The binder covered a largely helical patch on a phosphopantetheine-binding protein from Dactylosporangium, where leucines, alanines and a methionine lay beside a short loop of glycine, aspartate and serine. All effects on binding described here, like the structures themselves, were predicted by computation and not measured in a laboratory.

Target sequence: MSAPLSELDTAAKLLREHAGVTGAVALRGPDGRRVLAVVPGLATVPVDLRDHLWETLDPADLPDVLVAVDVLPADAAGLDTEGPGSHTFRAPSTPTEEQLAEIWTETLGRARVGADDNFLDLGGDSMTAALLLDLTNERLETGLTLGDLLSSPSLAAVAETVDRSRPAS

Starting binder, a nanobody: EVQLLESGGGLVQPGGSLRLSCAASGRGSGFPLMAWFRQAPGKERELVSEILLLGSATYADSVKGRFTISRDNSKNTLYLQMNSLKPEDTAVYYCNAIDIFGGEVFDYWGQGTLVTVSS

Computed backbone of the complex, before any changes:
């Protein structure tokens, strides 16, 4: 029997030592993905923990997804790895995604944004939404609306909307 | 308490013009995100035009070139100038303002003002 994944996992060990973390466990999802479940402290924003790992660890040590939970689970069954409170480590990769990431970092005041990041999870508000829409429509020559932004689960989904709306030039 | 009050609707002949207004109250600063929606009988409510705090605007394809959205931030008032009106523009027009904070979306709507384009 191998040691529990959590005891050997570099990311889980790093987060257990983090002052803003009550507990962390590394798990294997049914699809084989590495899931890092974390119990954040009262004042801790989960996406900031994701960014901390992304800045600190080598790519090979990163989990596939970080999930904020109230109580550490025994396995990954029942964890929502795609909903609110989950954060991947997928970098923007298409030209539109890269352009949007530049705009999102500027407007949200963050050093980095991931392709699967949600606008509201990153601390978006009505002022940053207005600025983000204005810059996107100006720089990418498109007509993105507030409804488009809020109905999109991620930066990548916004990029798909922009790509569908732009004529080739 | 936020309140949006539309005015300016009415009956107009095809090719005519109307100007809608929406007075917003109950918030000390203006809303960064305001819009006009409309709902024709038997249809879903649709976005007509959206304007951002700094004046950047988007329009539905069906109204481009005919409608102009604007805002007066000193009066906290949203406008829609509707020109070259067509029977298919007949609808109840709704003022909408959005506030986003603390990860929550707060969605405010006026009562609506009826626009009828008919001979």
């Amino acid at each position: 029997m191998s040691a529990p994944l959590s005891e050997l996992d570099t990311a889980a060990k790093l987060l257990r030592e983090h002052a803003g973390v009550t507990g962390a466990v590394a798990l294997r999802g049914p699809d084989g993905r590495r899931v890092l479940a974390v119990v954040p402290g009262l004042a801790t924003v989960p996406v900031d923990l994701r960014d901390h790992l992304w800045e600190t660890l080598d790519p090979a040590d990163l989990p596939d997804v970080l999930v904020a939970v109230d109580v550490l689970p025994a396995d990954a069954a029942g964890l929502d790895t795609e909903g609110p409170g989950s954060h991947t480590f997928r970098a923007p990769s298409t030209p539109t995604e890269e352009q949007l990431a530049e705009i999102w970092t500027e407007t949200l005041g963050r050093a980095r944004v991931g392709a699967d990041d949600n606008f509201l999870d990153l601390g978006g508000d009505s002022m940053t939404a207005a600025l983000l829409l204005d810059l996107t429509n100006e720089r990418l020559e498109t007509g993105l609306t507030l409804g488009d932004l809020l109905s999109s689960p991620s930066l990548a989904a916004v990029a798909e909307t922009v790509d569908r709306s732009r004529p080739a030039s | 308490e936020v309140q949006l009050l539309e005015s300016g609707g009415g009956l107009v002949q095809p090719g005519g013009s109307l100007r809608l207004s929406c007075a917003a109250s109950g918030r000390g600063s203006g809303f960064p995100l305001m819009a006009w929606f409309r709902q024709a009988p038997g249809k879903e409510r649709e976005l007509v035009s959206e304007i951002l705090l700094l004046g950047s605007a988007t329009y539905a394809d069906s109204v481009k070139g005919r409608f102009t959205i604007s805002r007066d931030n000193s009066k906290n008032t949203l406008y829609l100038q509707m020109n070259s009106l067509k029977p298919e523009d007949t609808a109840v027009y709704y003022c909408n303002a959005i506030d986003i904070f603390g990860g929550e979306v707060f969605d405010y709507w006026g009562q609506g003002t009826l626009v009828t384009v008919s001979s």

Residues are numbered sequentially along each chain, without an antibody numbering scheme. Each step was compared with the baseline, the best design up to that point.

The first step put alanine in place of the binder's Leu33 and tryptophan in place of Ile100. Leu33, in CDR1, had packed against the target's Ser126, Ala130 and Leu146. Ile100, in CDR3, had touched Asp125, Ser126 and Leu150, its backbone hydrogen-bonded to that of Ser126. Predicted affinity decreased sharply, and no reliable complex emerged. Lost packing or added bulk could have been responsible, since neither substitution was tested alone.

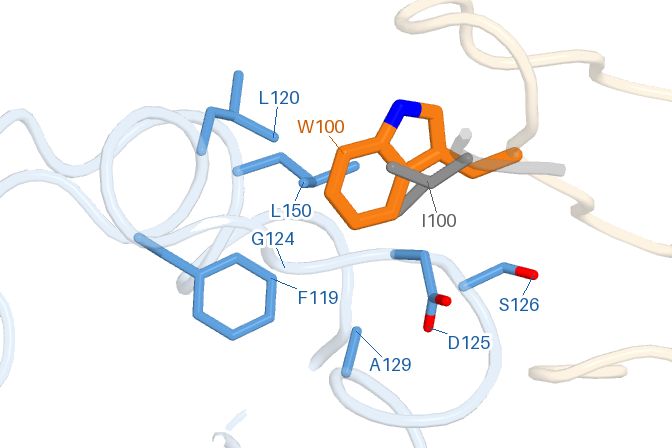
Tryptophan in place of Ile100 near Asp125, Ser126 and Leu150, with the old side chain gray, the new one orange and target residues blue. Each close-up shows one of several predicted models, with close polar atoms joined by dashes; the text counts only contacts that most of the models share.

Tyrosine was next put in place of Pro32, a CDR1 residue resting on the target's Ser126 and Met127. Predicted affinity increased, and this design became the baseline. The binder shifted, and Tyr32 made a backbone hydrogen bond to Ser126 while packing on Ser126, Ala129, Ala130, Leu133 and Leu146. The binder's Leu33 lost its contacts, but Leu54 reached Ala130 and Leu131. Removing proline, which restricts the backbone and lacks an amide hydrogen, may have mattered as much as adding the ring.

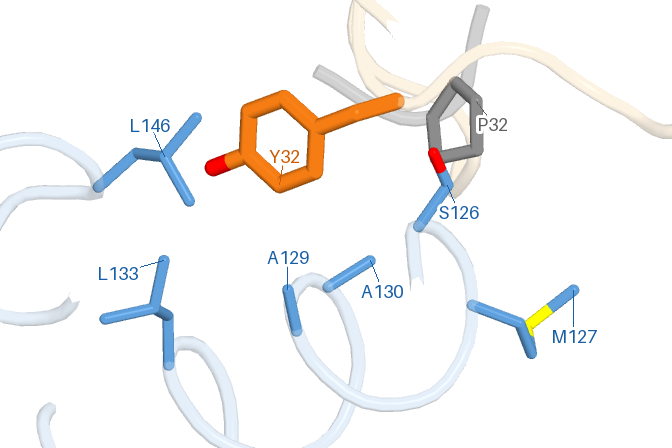
Tyrosine in place of Pro32, with the target's Ser126, Ala130 and Leu146.

In CDR3, threonine was tried in place of Asp99, which hydrogen-bonded to the target's Ser126. A large decrease in predicted affinity followed. Threonine kept the bond, although the binder's Leu53 lost contact with Ser126. These small changes did not readily explain the result; aspartate's charge or its influence on loop shape may have counted.

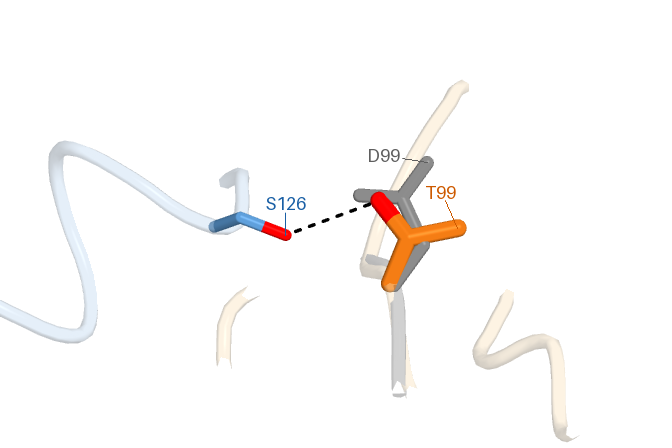
Threonine in place of Asp99, beside the target's Ser126.

Valine in place of Leu53 shortened a CDR2 side chain that packed on the target's Ser126 and Met127. Predicted affinity was essentially unchanged, and leucine stayed. Valine only grazed Ser126, Met127 and Ala130, suggesting that close packing here contributed little.

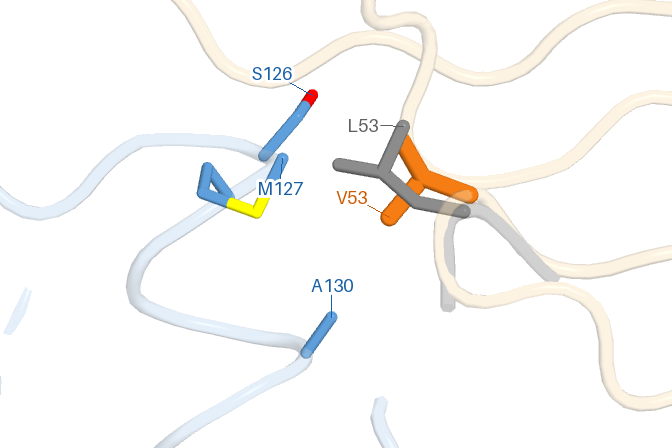
Valine in place of Leu53, with the target's Ser126, Met127 and Ala130.

The following step put threonine in place of Ile100, which in this baseline touched the target's Asp125, Ser126 and Leu146 and held Ser126 through backbone hydrogen bonding. Predicted affinity decreased steeply, and the model could not place the binder with confidence. A smaller, polar side chain was probably a poor match for this partly hydrophobic site.

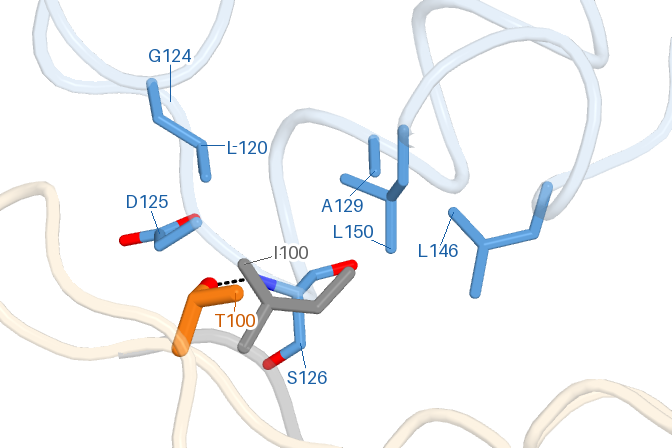
Threonine in place of Ile100, near the target's Asp125, Ser126 and Leu146.

Tyrosine was also tried in place of Ile100, against the same target residues. It too decreased predicted affinity greatly and gave no dependable binding geometry. The ring may have been too large to let the binder's backbone approach Ser126.

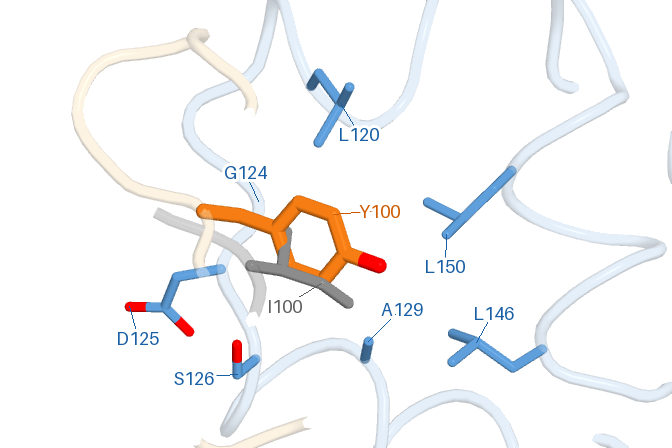
Tyrosine in place of Ile100, near the target's Asp125, Ser126 and Leu146.

Lysine in place of Leu53 brought a positive charge to the position facing the target's Ser126 and Met127. The decrease in predicted affinity was severe, with no convincing complex. Since valine had been tolerated, the likely difficulty was placing a charge against a mostly nonpolar surface.

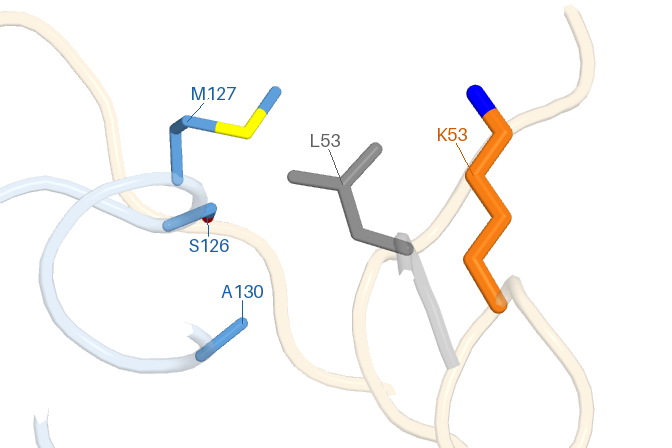
Lysine in place of Leu53, with the target's Ser126, Met127 and Ala130.

Asparagine was then put in place of Val105, a CDR3 residue packed on the target's Leu150. Predicted affinity decreased by a wide margin, and the binder's position became uncertain. A leucine side chain offers no hydrogen-bonding partner, so a polar amide probably suited it poorly.

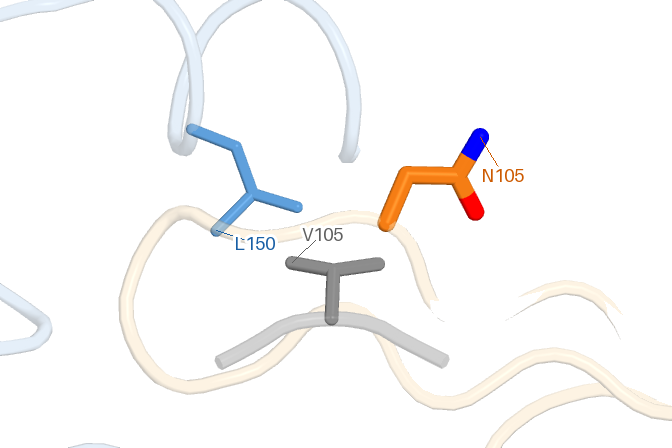
Asparagine in place of Val105 near the target's Leu150, with the variant overlaid on the earlier pose.

Valine in place of Ser29 altered a CDR1 position that had no consistent contact with the target. Predicted affinity increased, and the substitution joined Tyr32 in the baseline. Val29 made no lasting contact either, but the binder moved. Its Leu33 regained the target's Ser126 and Leu146, and framework residue Leu47 regained Thr145, while Tyr32 lost its hold on the target. The effect was presumably indirect, perhaps through the conformation of CDR1.

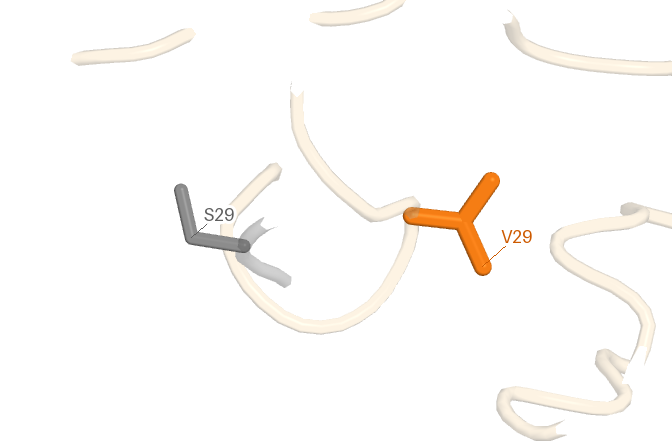
Valine in place of Ser29, with the earlier binder overlaid on the new pose and no target residue near enough to draw.

Next came valine in place of Ile100, which now packed on the target's Asp125, Ser126 and Leu150 and still bonded to Ser126 through its backbone. Predicted affinity decreased, though less than with the earlier substitutions there. Valine preserved the hydrogen bonding and the contacts with Asp125 and Leu150, but no longer packed on Ser126. Isoleucine's extra carbon apparently helped to fill the site.

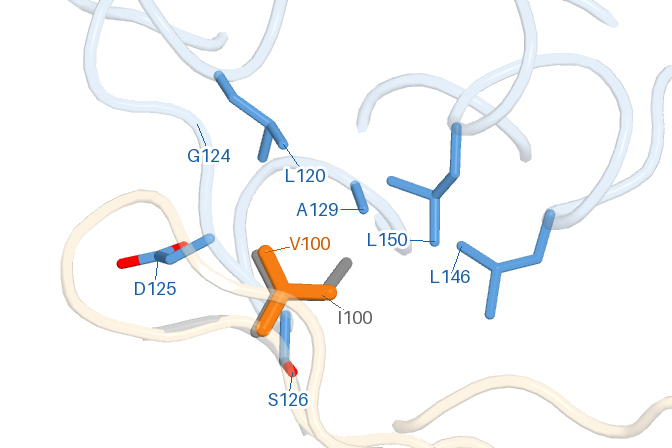
Valine in place of Ile100, near the target's Asp125, Ser126 and Leu150.

The same shortening was applied nearby, with valine in place of Ile98, which lay against the target's Leu146. Predicted affinity held about level, and the baseline was retained. Valine still reached Leu146, so the extra carbon seemed dispensable here.

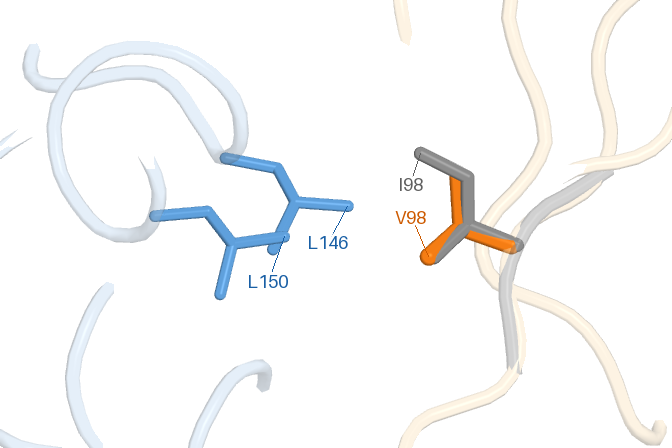
Valine in place of Ile98, with the target's Leu146 and Leu150.

Lysine in place of Gly103 added a side chain where CDR3 only brushed the target's Leu120. Predicted affinity decreased heavily. Yet the lysine packed on Leu120 and formed a salt bridge with Asp121, so the contacts did not account for the loss. Glycine permits backbone angles that are costly for other residues, and the loop may have depended on them.

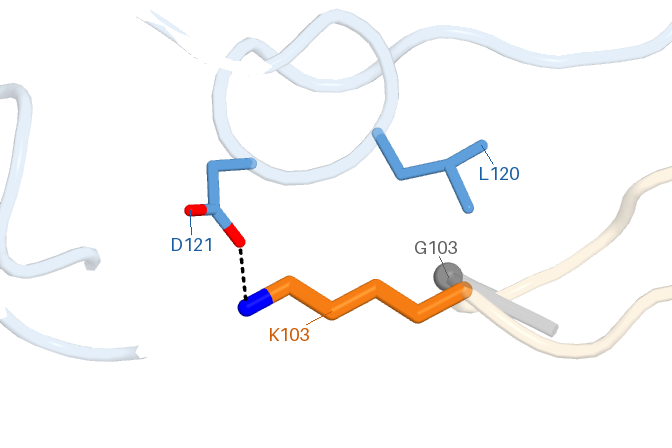
Lysine in place of Gly103, with the target's Leu120 and Asp121.

Tyrosine in place of Ile100 was revisited in the baseline containing Val29, where the isoleucine lay on the target's Asp125, Ser126 and Leu150. Again there was a large decrease in predicted affinity and no trustworthy complex. The shift in the binder had apparently made no room for a ring.

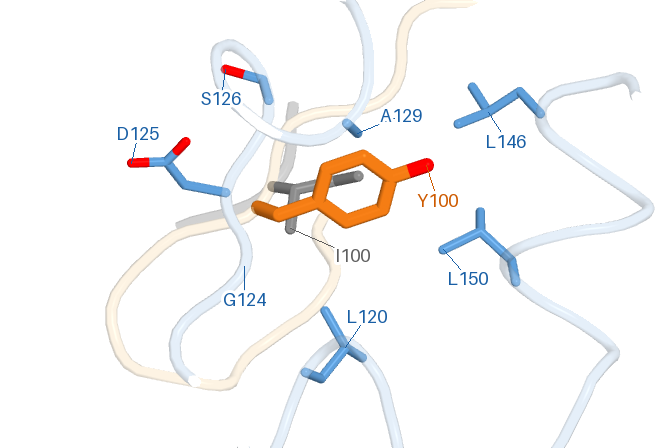
Tyrosine in place of Ile100, near the target's Asp125, Ser126 and Leu150.

Phenylalanine was put in place of Leu53, which by then touched the target's Ser126, Met127 and Ala130. No appreciable change in predicted affinity resulted, and leucine was kept. The ring touched the same residues. Together with valine and lysine, it suggested that nonpolar character mattered more than size at this position.

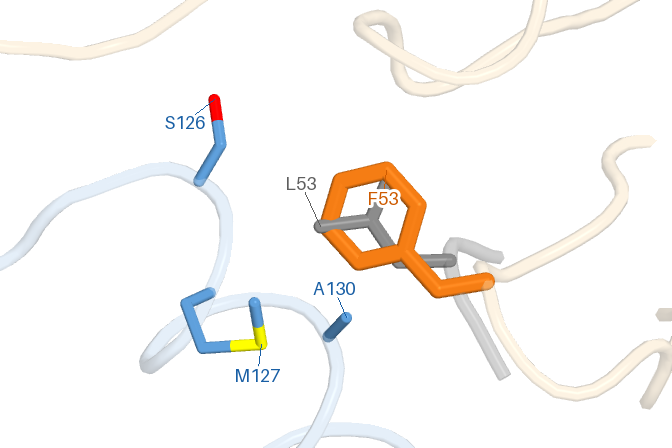
Phenylalanine in place of Leu53, with the target's Ser126, Met127 and Ala130.

Methionine in place of Val105 offered the target's Leu150 a longer, more flexible packing partner. Predicted affinity decreased, although less severely than with asparagine. Methionine made only glancing contact with Leu150, implying that the position needed a compact shape as well as hydrophobicity.

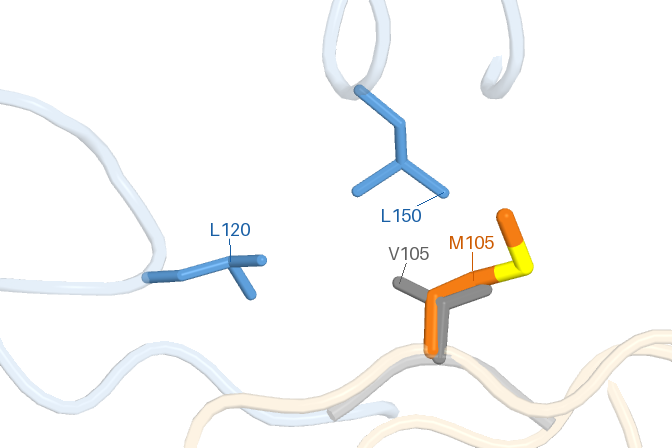
Methionine in place of Val105, with the target's Leu120 and Leu150.

Another step combined alanine in place of Tyr32 with serine in place of Phe101, in CDR3. Neither aromatic residue was in steady contact with the baseline's target surface. Predicted affinity increased, and both substitutions were carried forward. Ala32 packed on the target's Ser126 and restored the backbone hydrogen bond to it, while Ser101 stayed out of regular contact. The binder's Leu54 returned to Ala130 and Leu131, whereas Leu33 left Ser126, and Leu47 and Glu50 left Thr145. Shedding unused bulk may have let the loops settle, but the gain could not be assigned to either substitution.

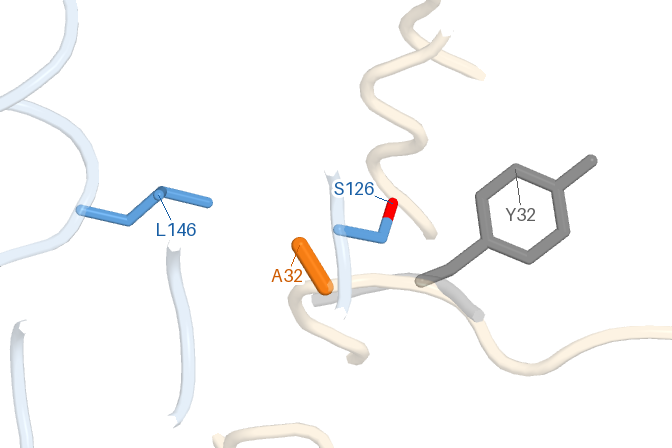
Alanine in place of Tyr32 near the target's Ser126 and Leu146, with the earlier binder overlaid on the new pose.

In CDR2, tyrosine was put in place of Ser56, which hydrogen-bonded to the target's Asp134. This decreased predicted affinity, and serine remained. Tyrosine found no stable contact, probably because its hydroxyl sat too far from the backbone to reproduce the bond.

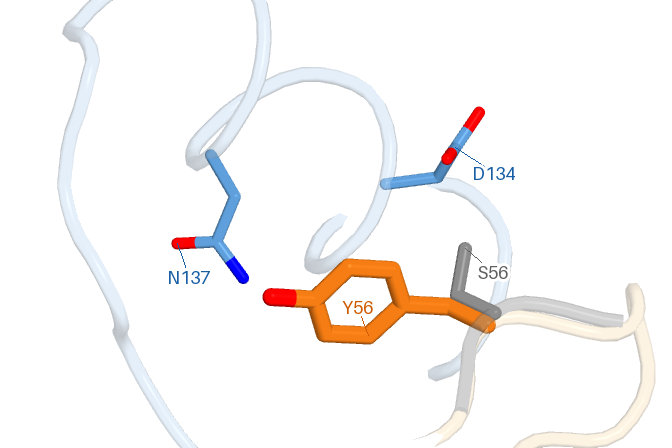
Tyrosine in place of Ser56, with the target's Asp134 and Asn137.

The best design overall therefore carried valine in place of Ser29, alanine in place of Pro32 and serine in place of Phe101. Its predicted affinity was far higher than that of the starting binder, and its interface was modelled with confidence.

Final binder sequence: EVQLLESGGGLVQPGGSLRLSCAASGRGVGFALMAWFRQAPGKERELVSEILLLGSATYADSVKGRFTISRDNSKNTLYLQMNSLKPEDTAVYYCNAIDISGGEVFDYWGQGTLVTVSS

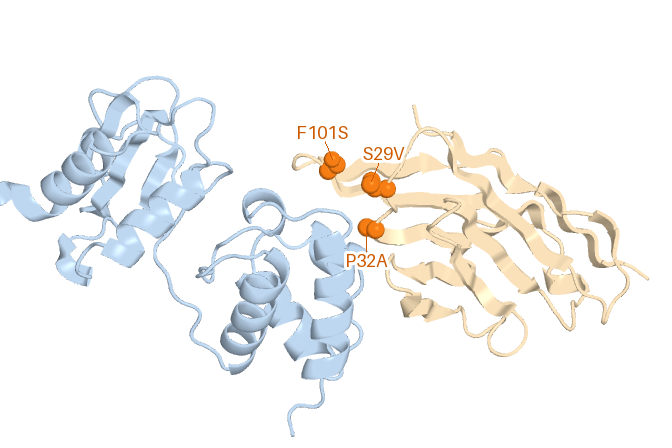
The final complex, with the target pale blue, the binder pale orange and side chains that differ from the start as orange spheres.

The predictions favored a binder organized around the target's Ser126, which was hydrogen-bonded by the binder's Asp99 and by the backbones of Ala32 and Ile100. Position 100 was the most thoroughly tested and preferred isoleucine to smaller, polar or aromatic residues. Nonpolar side chains covered the neighboring helices: Val105 and Ile100 on the target's Leu150, Leu33 and Ile98 on Leu146, Leu52 on Leu133, Leu53 on Met127, and Leu54 on Ala130 and Leu131. Positions 53 and 98 allowed some variation in size, whereas 105 did best with compact valine and 56 with a short serine bonded to the target's Asp134.

The predictions disfavored proline at binder position 32, lysine at 53 or 103, threonine at 99, rings at 56 or 100, and a polar or long side chain at 105. They also favored attention to loop residues outside the interface, since Val29 increased predicted affinity with no steady contact of its own.